# Side-chain changes in a nanobody designed against a Sutterella chaperone

The target was a type III secretion system chaperone from Sutterella sp.

Target sequence: MDFPTLVSDLGRRLGLSLNLEENGSCGVTFGDDEIGMELVDGRLFLISHLASSLGHETDCARLLNAAHMGLESGFANFGIDEAAGEFTLTRTLEGSMSQETFEKALVLFVRSVRYWKAWLTLPASEQSAQIEPFDLNFTMLRI

Starting nanobody, numbered sequentially along the chain: EVQLVESGGGVVQPGGSLRLSCVASRISNQLFSMAWYRQTPGNQRDWLATITSRGTTNYADSVKGRFTVSRDNAKNTVYLQMNSLRPEDTALYYCRDLIRNYWGQGTLVTVSS

Folding the sequences together gives this model.
């Protein structure tokens, strides 16, 4: 399936009217987590804003380590949206896929967003003790 | 399909106040996280404030204590209350949907004696 179809089918499964807008983007909220989707040149970018990056430059090294081989980032990239002063998480999806594969990728992305938002808002003394949430169950995609 | 329209700009004297509005049209759900920016000629847009869909706010140091961002989800509108305005606040003010990356066309604020 192509990405416009995958997105609209996701909307139907969630009971939402979810379609890519004129600029190729849309948004959806899972609990407290806002997830953007943008289709550019046949690739679907997943994006979320994690936390303010202002005054938190010391976190950059940990985020780079977390992104190594995608091991702690859910195969996503950390970044800074400089225009917003915020850390971001992004993932690029390419090619055709089943609805099941698309939704599993989204679950992993949302889980990674939740973990790193929580980590970035903890005091430094508590950050090393954070237990990573781990659940492969699709039911985490709740609106 | 989503269109952002800023309004409320104008000419005001130093120490004055203005309230800017950003209205989203053709939106099927509530607004996502929204932000305000300003731009002077020859410079990049400066981030001023963010408000999340839950109403959590964050501000740039340059405006903290003087500007307040708020939202009215029933009207699909985000506001920027600007108090204690200074000549250096003269700029074109934009709103942005952080999730879908829509930008408005901007509203001009001029602070002059």
């Amino acid at each position: 399936m192509d990405f416009p179809t995958l997105v609209s089918d996701l909307g139907r499964r969630l009971g939402l009217s979810l379609n890519l807008e004129e600029n190729g983007s849309c948004g959806v909220t899972f609990g407290d987590d806002e997830i953007g989707m943008e289709l550019v040149d046949g690739r679907l970018f997943l994006i979320s804003h994690l936390a303010s990056s202002l005054g938190h430059e010391t976190d950059c090294a940990r985020l780079l380590n977390a992104a190594h081989m995608g091991l702690e980032s859910g195969f996503a990239n950390f970044g800074i949206d400089e225009a917003a002063g915020e850390f971001t998480l992004t993932r690029t999806l390419e090619g055709s896929m089943s609805q099941e594969t698309f939704e599993k990728a989204l679950v992993l992305f949302v889980r990674s967003v939740r973990y790193w938002k929580a980590w970035l808002t903890l005091p430094a003394s508590e950050q090393s003790a954070q237990i990573e949430p781990f659940d492969l169950n699709f039911t985490m995609l709740r609106i | 399909e989503v269109q952002l329209v800023e309004s409320g700009g104008g000419v005001v004297q130093p120490g004055g106040s203005l309230r800017l509005s950003c209205v989203a049209s053709r939106i099927s759900n509530q607004l996502f996280s929204m932000a305000w920016y300003r731009q002077t000629p020859g410079n990049q847009r400066d981030w001023l404030a963010t408000i999340t869909s839950r109403g959590t706010t964050n501000y740039a140091d340059s405006v903290k204590g003087r500007f307040t961002v708020s939202r009215d989800n029933a009207k699909n509108t985000v506001y920027l209350q600007m108090n204690s305005l200074r000549p250096e606040d003269t700029a074109l003010y934009y709103c942005r949907d952080l999730i879908r990356n829509y930008w408005g066309q901007g509203t001009l604020v001029t602070v002059s004696s």

All structures and binding outcomes described here were computed, not measured.

## 1. R54Y

R54Y, in the nanobody's CDR2, was predicted to be harmful. Arginine had lain against target D32 and formed a salt bridge with it, whereas the tyrosine variant could not be placed reliably on the target. Either the lost charge or the bulky ring could have been responsible. The starting design remained the current lead.

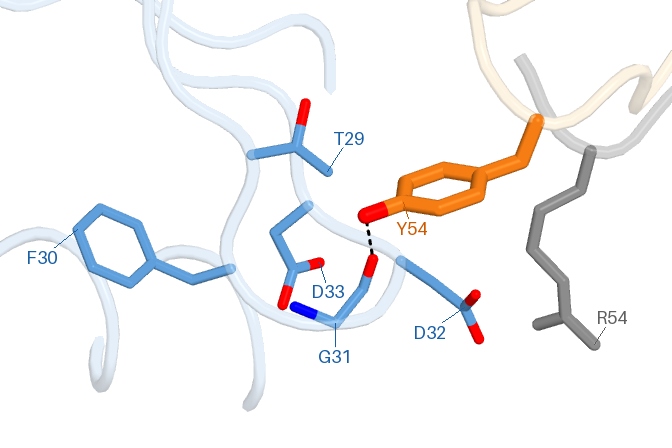
R54Y, with the old side chain in gray, the new one in orange, and target residues T29 to D33 in blue. These views use one predicted model apiece and draw its polar contacts as dashes; some don't hold up in repeat predictions, and the text doesn't count them.

## 2. I99N

The calculation disfavored I99N, in CDR3. Isoleucine had rested against E34, on a target strand, and with asparagine no dependable binding arrangement emerged. A polar amide is costly to bury without hydrogen-bond partners, so this position probably needed a nonpolar side chain. I99 stayed.

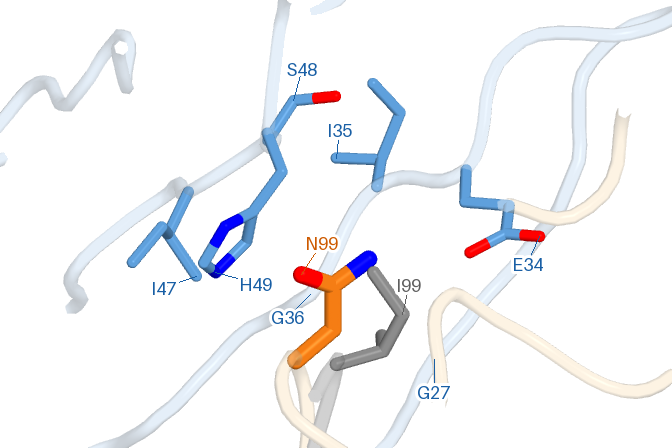
I99N beside target E34 to G36 and I47 to H49.

## 3. R100L

R100L, also in CDR3, was expected to enhance affinity. Arginine had made a salt bridge with target E21 and backbone hydrogen bonds to N23 and S25. Leucine gave these up and kept only the contact with target C26.

Elsewhere, binder L98 gained a backbone hydrogen bond to target H49, binder Y102 bonded to target S25, and binder E1 traded an approach to the like-charged target E21 for contact with N23. These adjustments may have outweighed the lost polar contacts. The variant became the current lead.

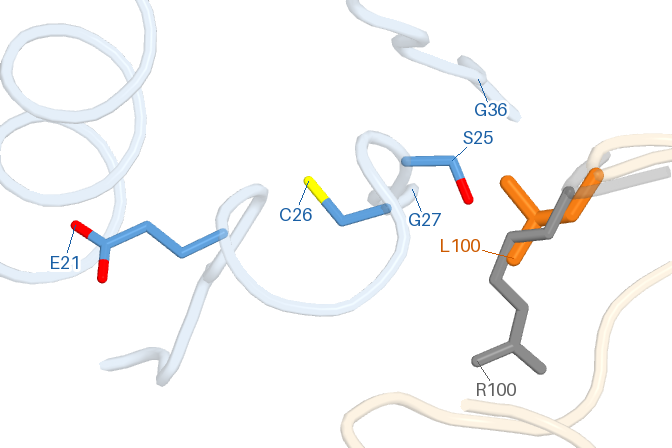
R100L with target E21, S25, C26, G27 and G36.

## 4. N29I

With N29I in CDR1, the nanobody was far less likely to bind, by the model. Asparagine had hydrogen-bonded to the backbone of target G27, which isoleucine's hydrocarbon side chain cannot do. The variant had no reliable placement, suggesting that the amide helped position CDR1 against that strand. The change was dropped.

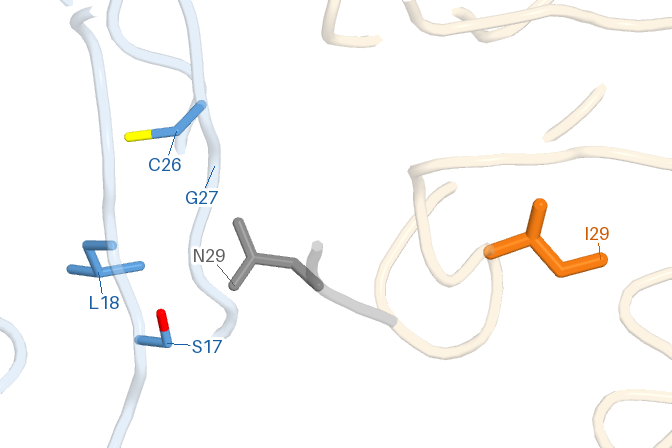
N29I, laid onto the earlier design's pose, near target S17, L18, C26 and G27.

## 5. R96K

R96K, at the start of CDR3, was computed to be unfavorable. Arginine had formed a salt bridge with target D81, and although lysine kept the charge, the complex became uncertain. The longer reach of arginine, or its flat guanidinium group, may have been needed to meet the carboxylate. R96 was retained.

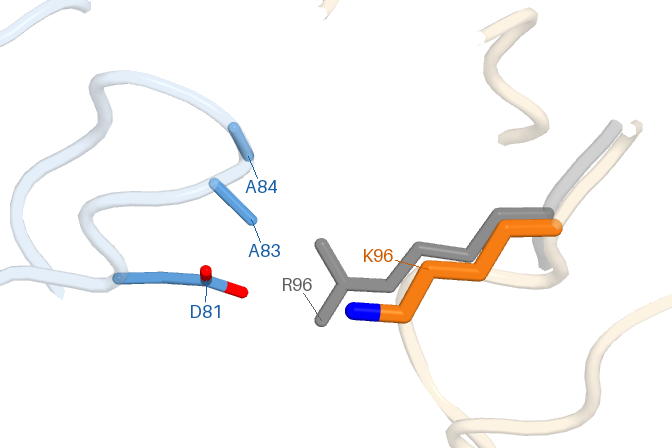
R96K near target D81, A83 and A84.

## 6. S28Y

The CDR1 change S28Y was predicted to be harmless but offered no gain. Serine had only grazed target S17, and tyrosine found no consistent partner. In this pose the position seemed too peripheral for a larger side chain to matter, and the current lead kept its serine.

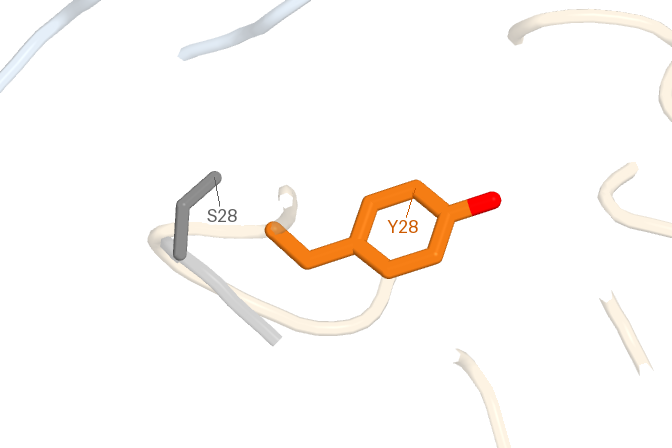
S28Y, with no target residue close enough to be drawn.

## 7. R54K

R54K, in CDR2, was favored by the calculation. Lysine preserved the salt bridge to target D32 without arginine's additional packing there. Binder S28, Y37 and I99 picked up contacts with target E21, A84 and G36, respectively, while binder E1, Q30 and L98 lost contacts with target N23, T29 and H49. This exchange did not clearly explain the gain. K54 joined L100 in the current lead.

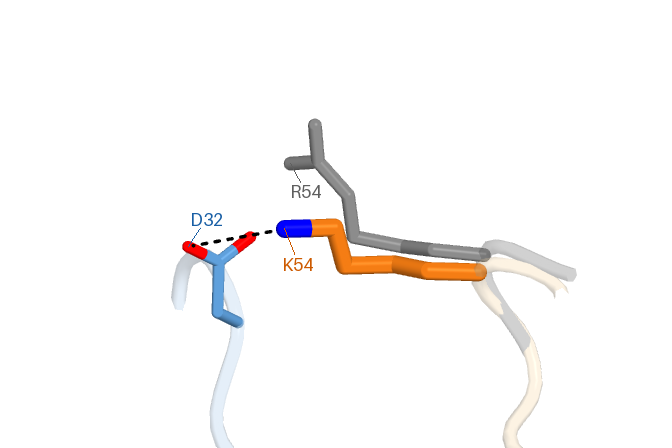
R54K next to target D32.

## 8. S53N

At the neighboring CDR2 position, S53N was predicted to be helpful. Serine had hydrogen-bonded to target E34, whereas asparagine simply lay against it. The benefit may have arisen elsewhere: binder N29, L98 and Y102 regained hydrogen bonds to target G27, H49 and S25, although the contacts acquired with R54K disappeared. The change was carried forward.

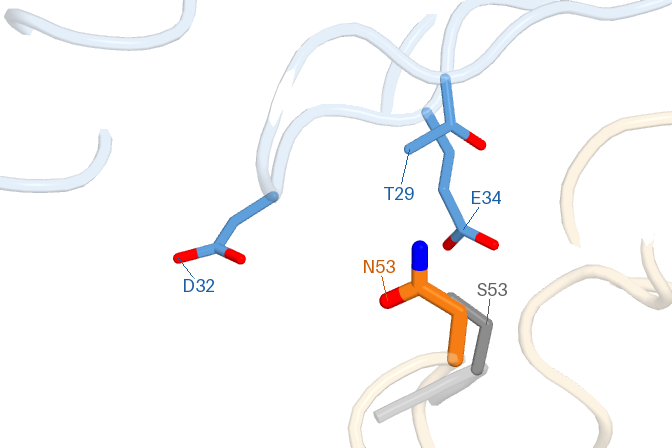
S53N among target T29, D32 and E34.

## 9. L98K

L98K, in CDR3, was expected to reduce affinity sharply. Lysine kept the backbone hydrogen bond to target H49 but exchanged leucine's packing against that residue for contact and a salt bridge with target E86. Some contacts formed elsewhere, while binder W47, K54 and L100 lost packing. The new ion pair apparently did not repay the cost of putting a charge where a nonpolar side chain had fitted. L98 stayed.

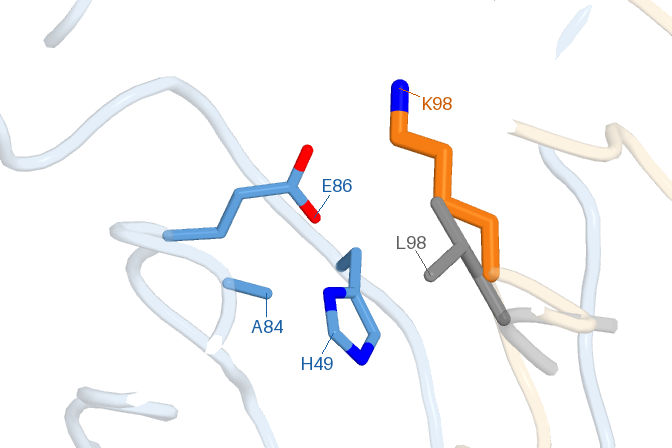
L98K with target H49, A84 and E86.

## 10. L98F

The calculation strongly disfavored L98F. Leucine had fitted against target H49, but with phenylalanine no convincing complex was obtained. Hydrophobicity alone therefore seemed insufficient, and the rigid ring may have been too broad for the space. The current lead was unchanged.

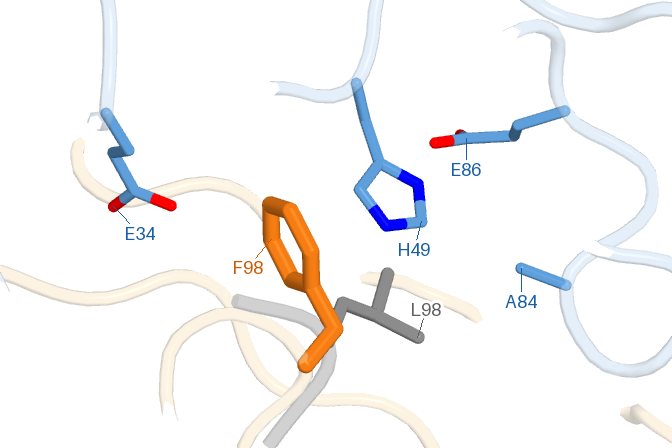
L98F near target E34, H49, A84 and E86.

## 11. F32L

F32L, in CDR1, made the nanobody more likely to bind, by the model. Phenylalanine had touched target G27, V28 and E34. Leucine kept G27 and E34, and the nanobody shifted on the target.

Binder E1 gained a main-chain hydrogen bond with target N23, binder I27 met target C26, and binder S28 bonded to the backbone of target S17. Binder W47, K54 and I99 lost some packing. The smaller side chain plausibly let CDR1 settle more closely along the target strand. This variant became the current lead.

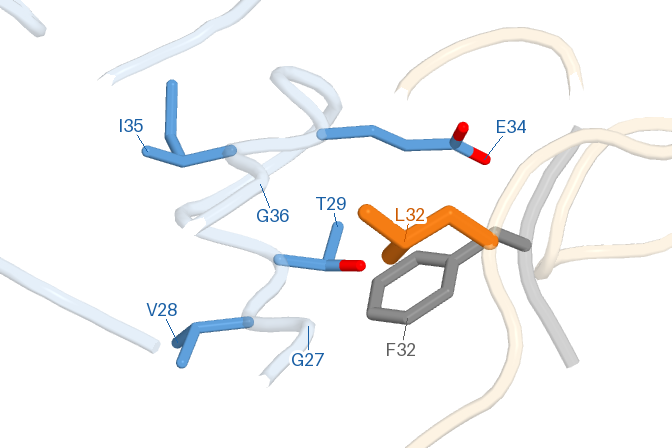
F32L beside target G27 to T29 and E34 to G36.

## 12. S33R

S33R, in CDR1, was computed to be unfavorable. Serine had hydrogen-bonded to target E34 through both backbone and side chain. Arginine instead made salt bridges with target E34 and E86 and touched H49, but it also approached the positive K117. The pose moved, undoing the contacts that binder E1, I27 and S28 had just gained. Displacement and repulsion probably outweighed the new attractions, and the change was not kept.

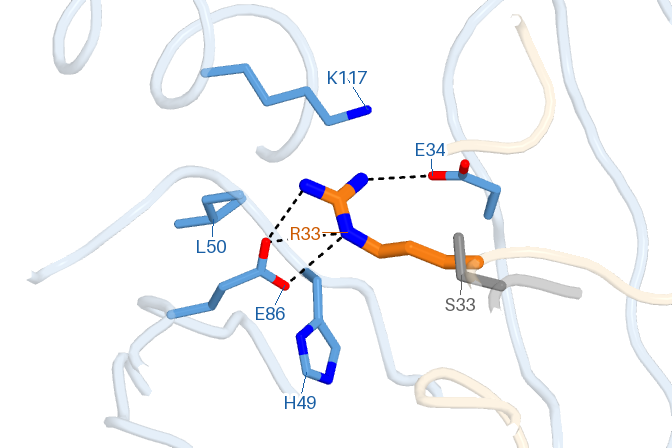
S33R with target E34, H49, E86 and K117.

## 13. K54S

K54S, in CDR2, was expected to leave affinity about the same. Lysine had made a salt bridge with target D32 and a hydrogen bond to the G31 backbone, while serine made no lasting contact. These interactions apparently added little in this design, perhaps because water competed for them. That also made lost charge alone a doubtful explanation for R54Y. The current lead kept K54.

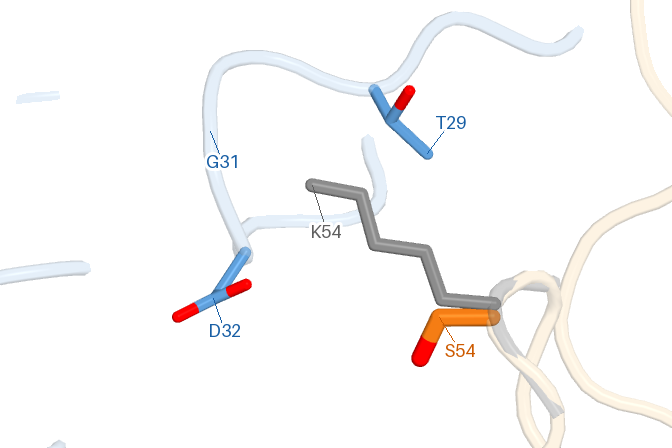
K54S near target T29, G31 and D32.

## 14. L100G

The CDR3 change L100G was predicted to be harmful. Leucine by now lay against target G36, whereas glycine only brushed E38. Binder E1, I27 and S28 also lost their contacts with target N23, C26 and S17. Removing the side chain likely cost nonpolar contact and may have loosened the loop. L100 was retained.

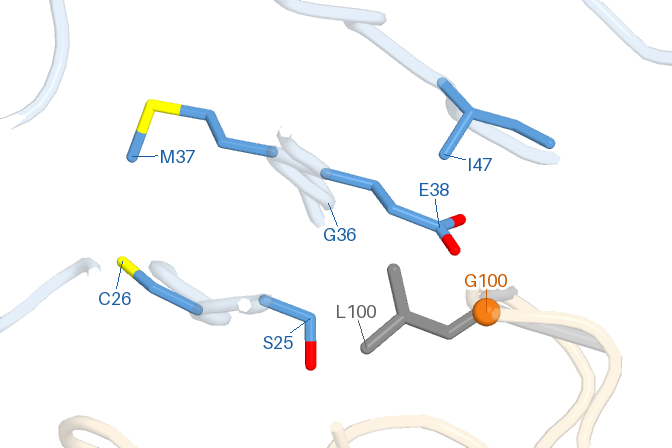
L100G among target residues including C26, G36 and E38.

## 15. N29R

N29R, in CDR1, was computed to be highly unfavorable. Asparagine had touched target L18 and hydrogen-bonded to the G27 backbone. Arginine lay against target C26 and G27 without that bond, and binder E1, I27 and S28 again lost contacts. Together with N29I, this suggested a need for a compact side chain able to bond to the backbone, beyond mere polarity. N29 stayed.

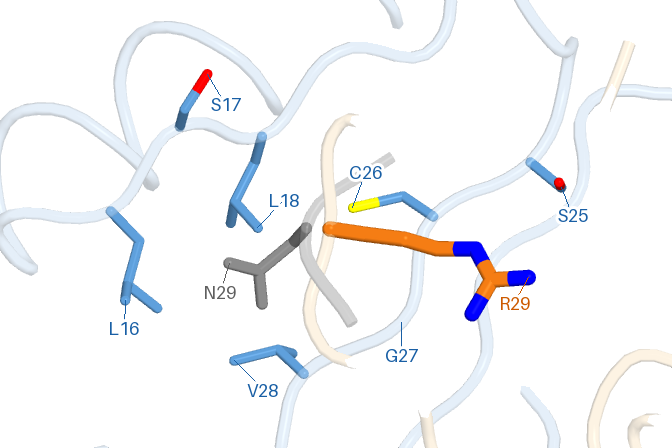
N29R beside target L16 to L18 and S25 to V28.

## 16. S33N

By the model, S33N left the nanobody much less likely to bind. Serine's hydrogen bonds had linked CDR1 to target E34, and the asparagine variant had no trustworthy pose. Asparagine can also form hydrogen bonds, so this result and S33R pointed to the small size and geometry of serine. The variant was set aside.

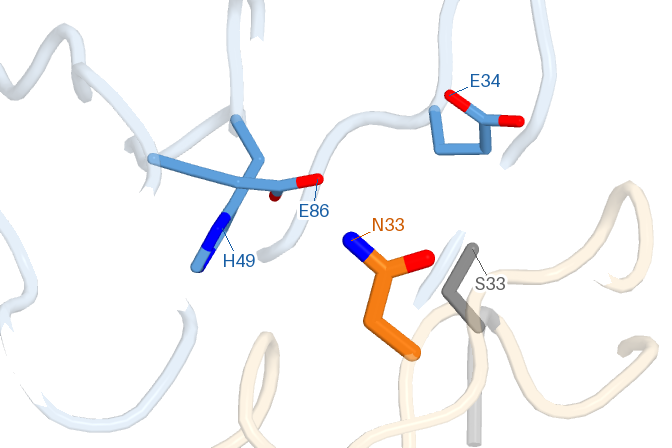
S33N with target E34, H49 and E86.

## 17. L98M

The calculation neither favored nor disfavored L98M, in CDR3. Methionine kept the backbone hydrogen bond to target H49 and added packing against it, which leucine no longer made in this pose. Binder E1 gained a backbone hydrogen bond to target S25. A flexible, nonpolar side chain of similar size seemed acceptable where lysine and phenylalanine had not been. The current lead kept leucine.

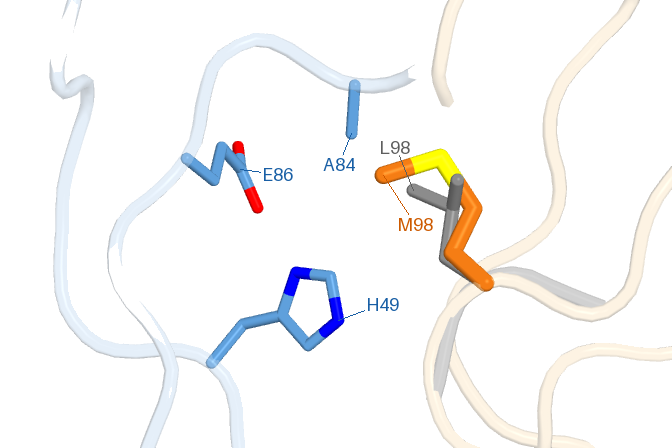
L98M next to target H49, A84 and E86.

## 18. I99F

I99F, in CDR3, was expected to reduce affinity. Isoleucine had contacted target I47 and H49, and phenylalanine extended this to E34, I35, G36 and S48. However, binder I27, S28 and Q30 lost contacts with target C26, S17 and G27. The larger ring may have gained local contact at the expense of CDR1's fit. The change was not carried forward.

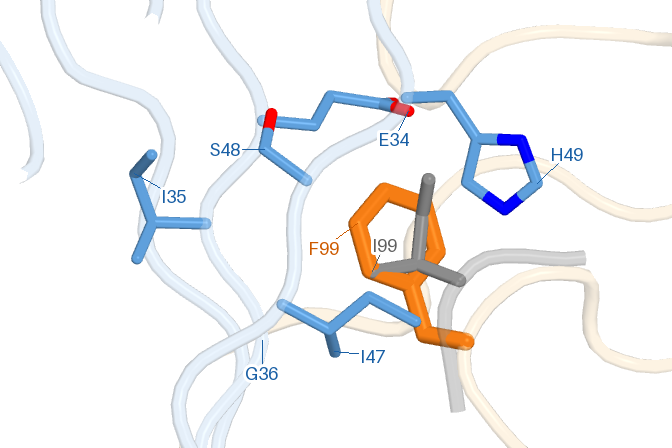
I99F against target E34 to G36 and I47 to H49.

## The final design

The best design carried F32L/S53N/R54K/R100L. By the model, it was far more likely to bind than the starting nanobody, and its interface was predicted with confidence.

Final sequence: EVQLVESGGGVVQPGGSLRLSCVASRISNQLLSMAWYRQTPGNQRDWLATITNKGTTNYADSVKGRFTVSRDNAKNTVYLQMNSLRPEDTALYYCRDLILNYWGQGTLVTVSS

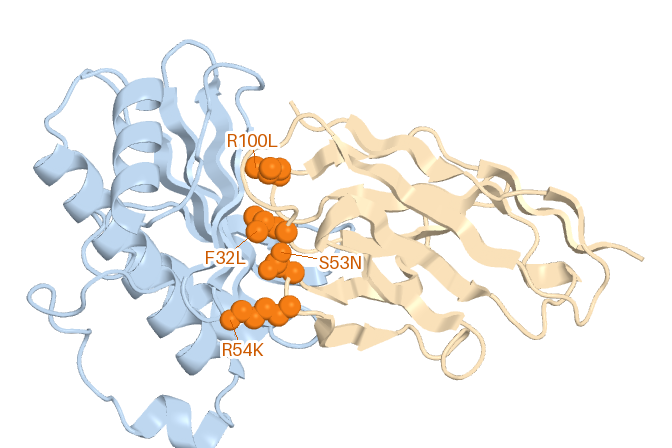
The whole final complex, with the target in pale blue, the nanobody in pale orange, and the side chains changed by F32L/S53N/R54K/R100L as orange spheres.

## What this target wanted from a binder

The predictions favored well-fitted polar side chains at the anchoring positions: binder N29 against the backbone of target G27, binder S33 against target E34, and binder R96 against target D81. Even the conservative changes S33N and R96K were disfavored.

Against the target's strands, the calculation preferred medium-sized, nonaromatic hydrophobic side chains. These were binder L32 near target G27 and E34, leucine or methionine at binder position 98 near target H49, binder I99 on target I47 and H49, and binder L100 on target G36. In CDR2 it favored asparagine at 53 and lysine at 54, although serine at 54 did about as well.

The changes to avoid, by these predictions, were aromatic rings at binder positions 32, 54, 98 and 99, positive charges at 98 and 100, asparagine at 99, glycine at 100, and replacement of the polar anchors. A new salt bridge or broader local contact did not ensure better predicted binding when contacts elsewhere were lost with it.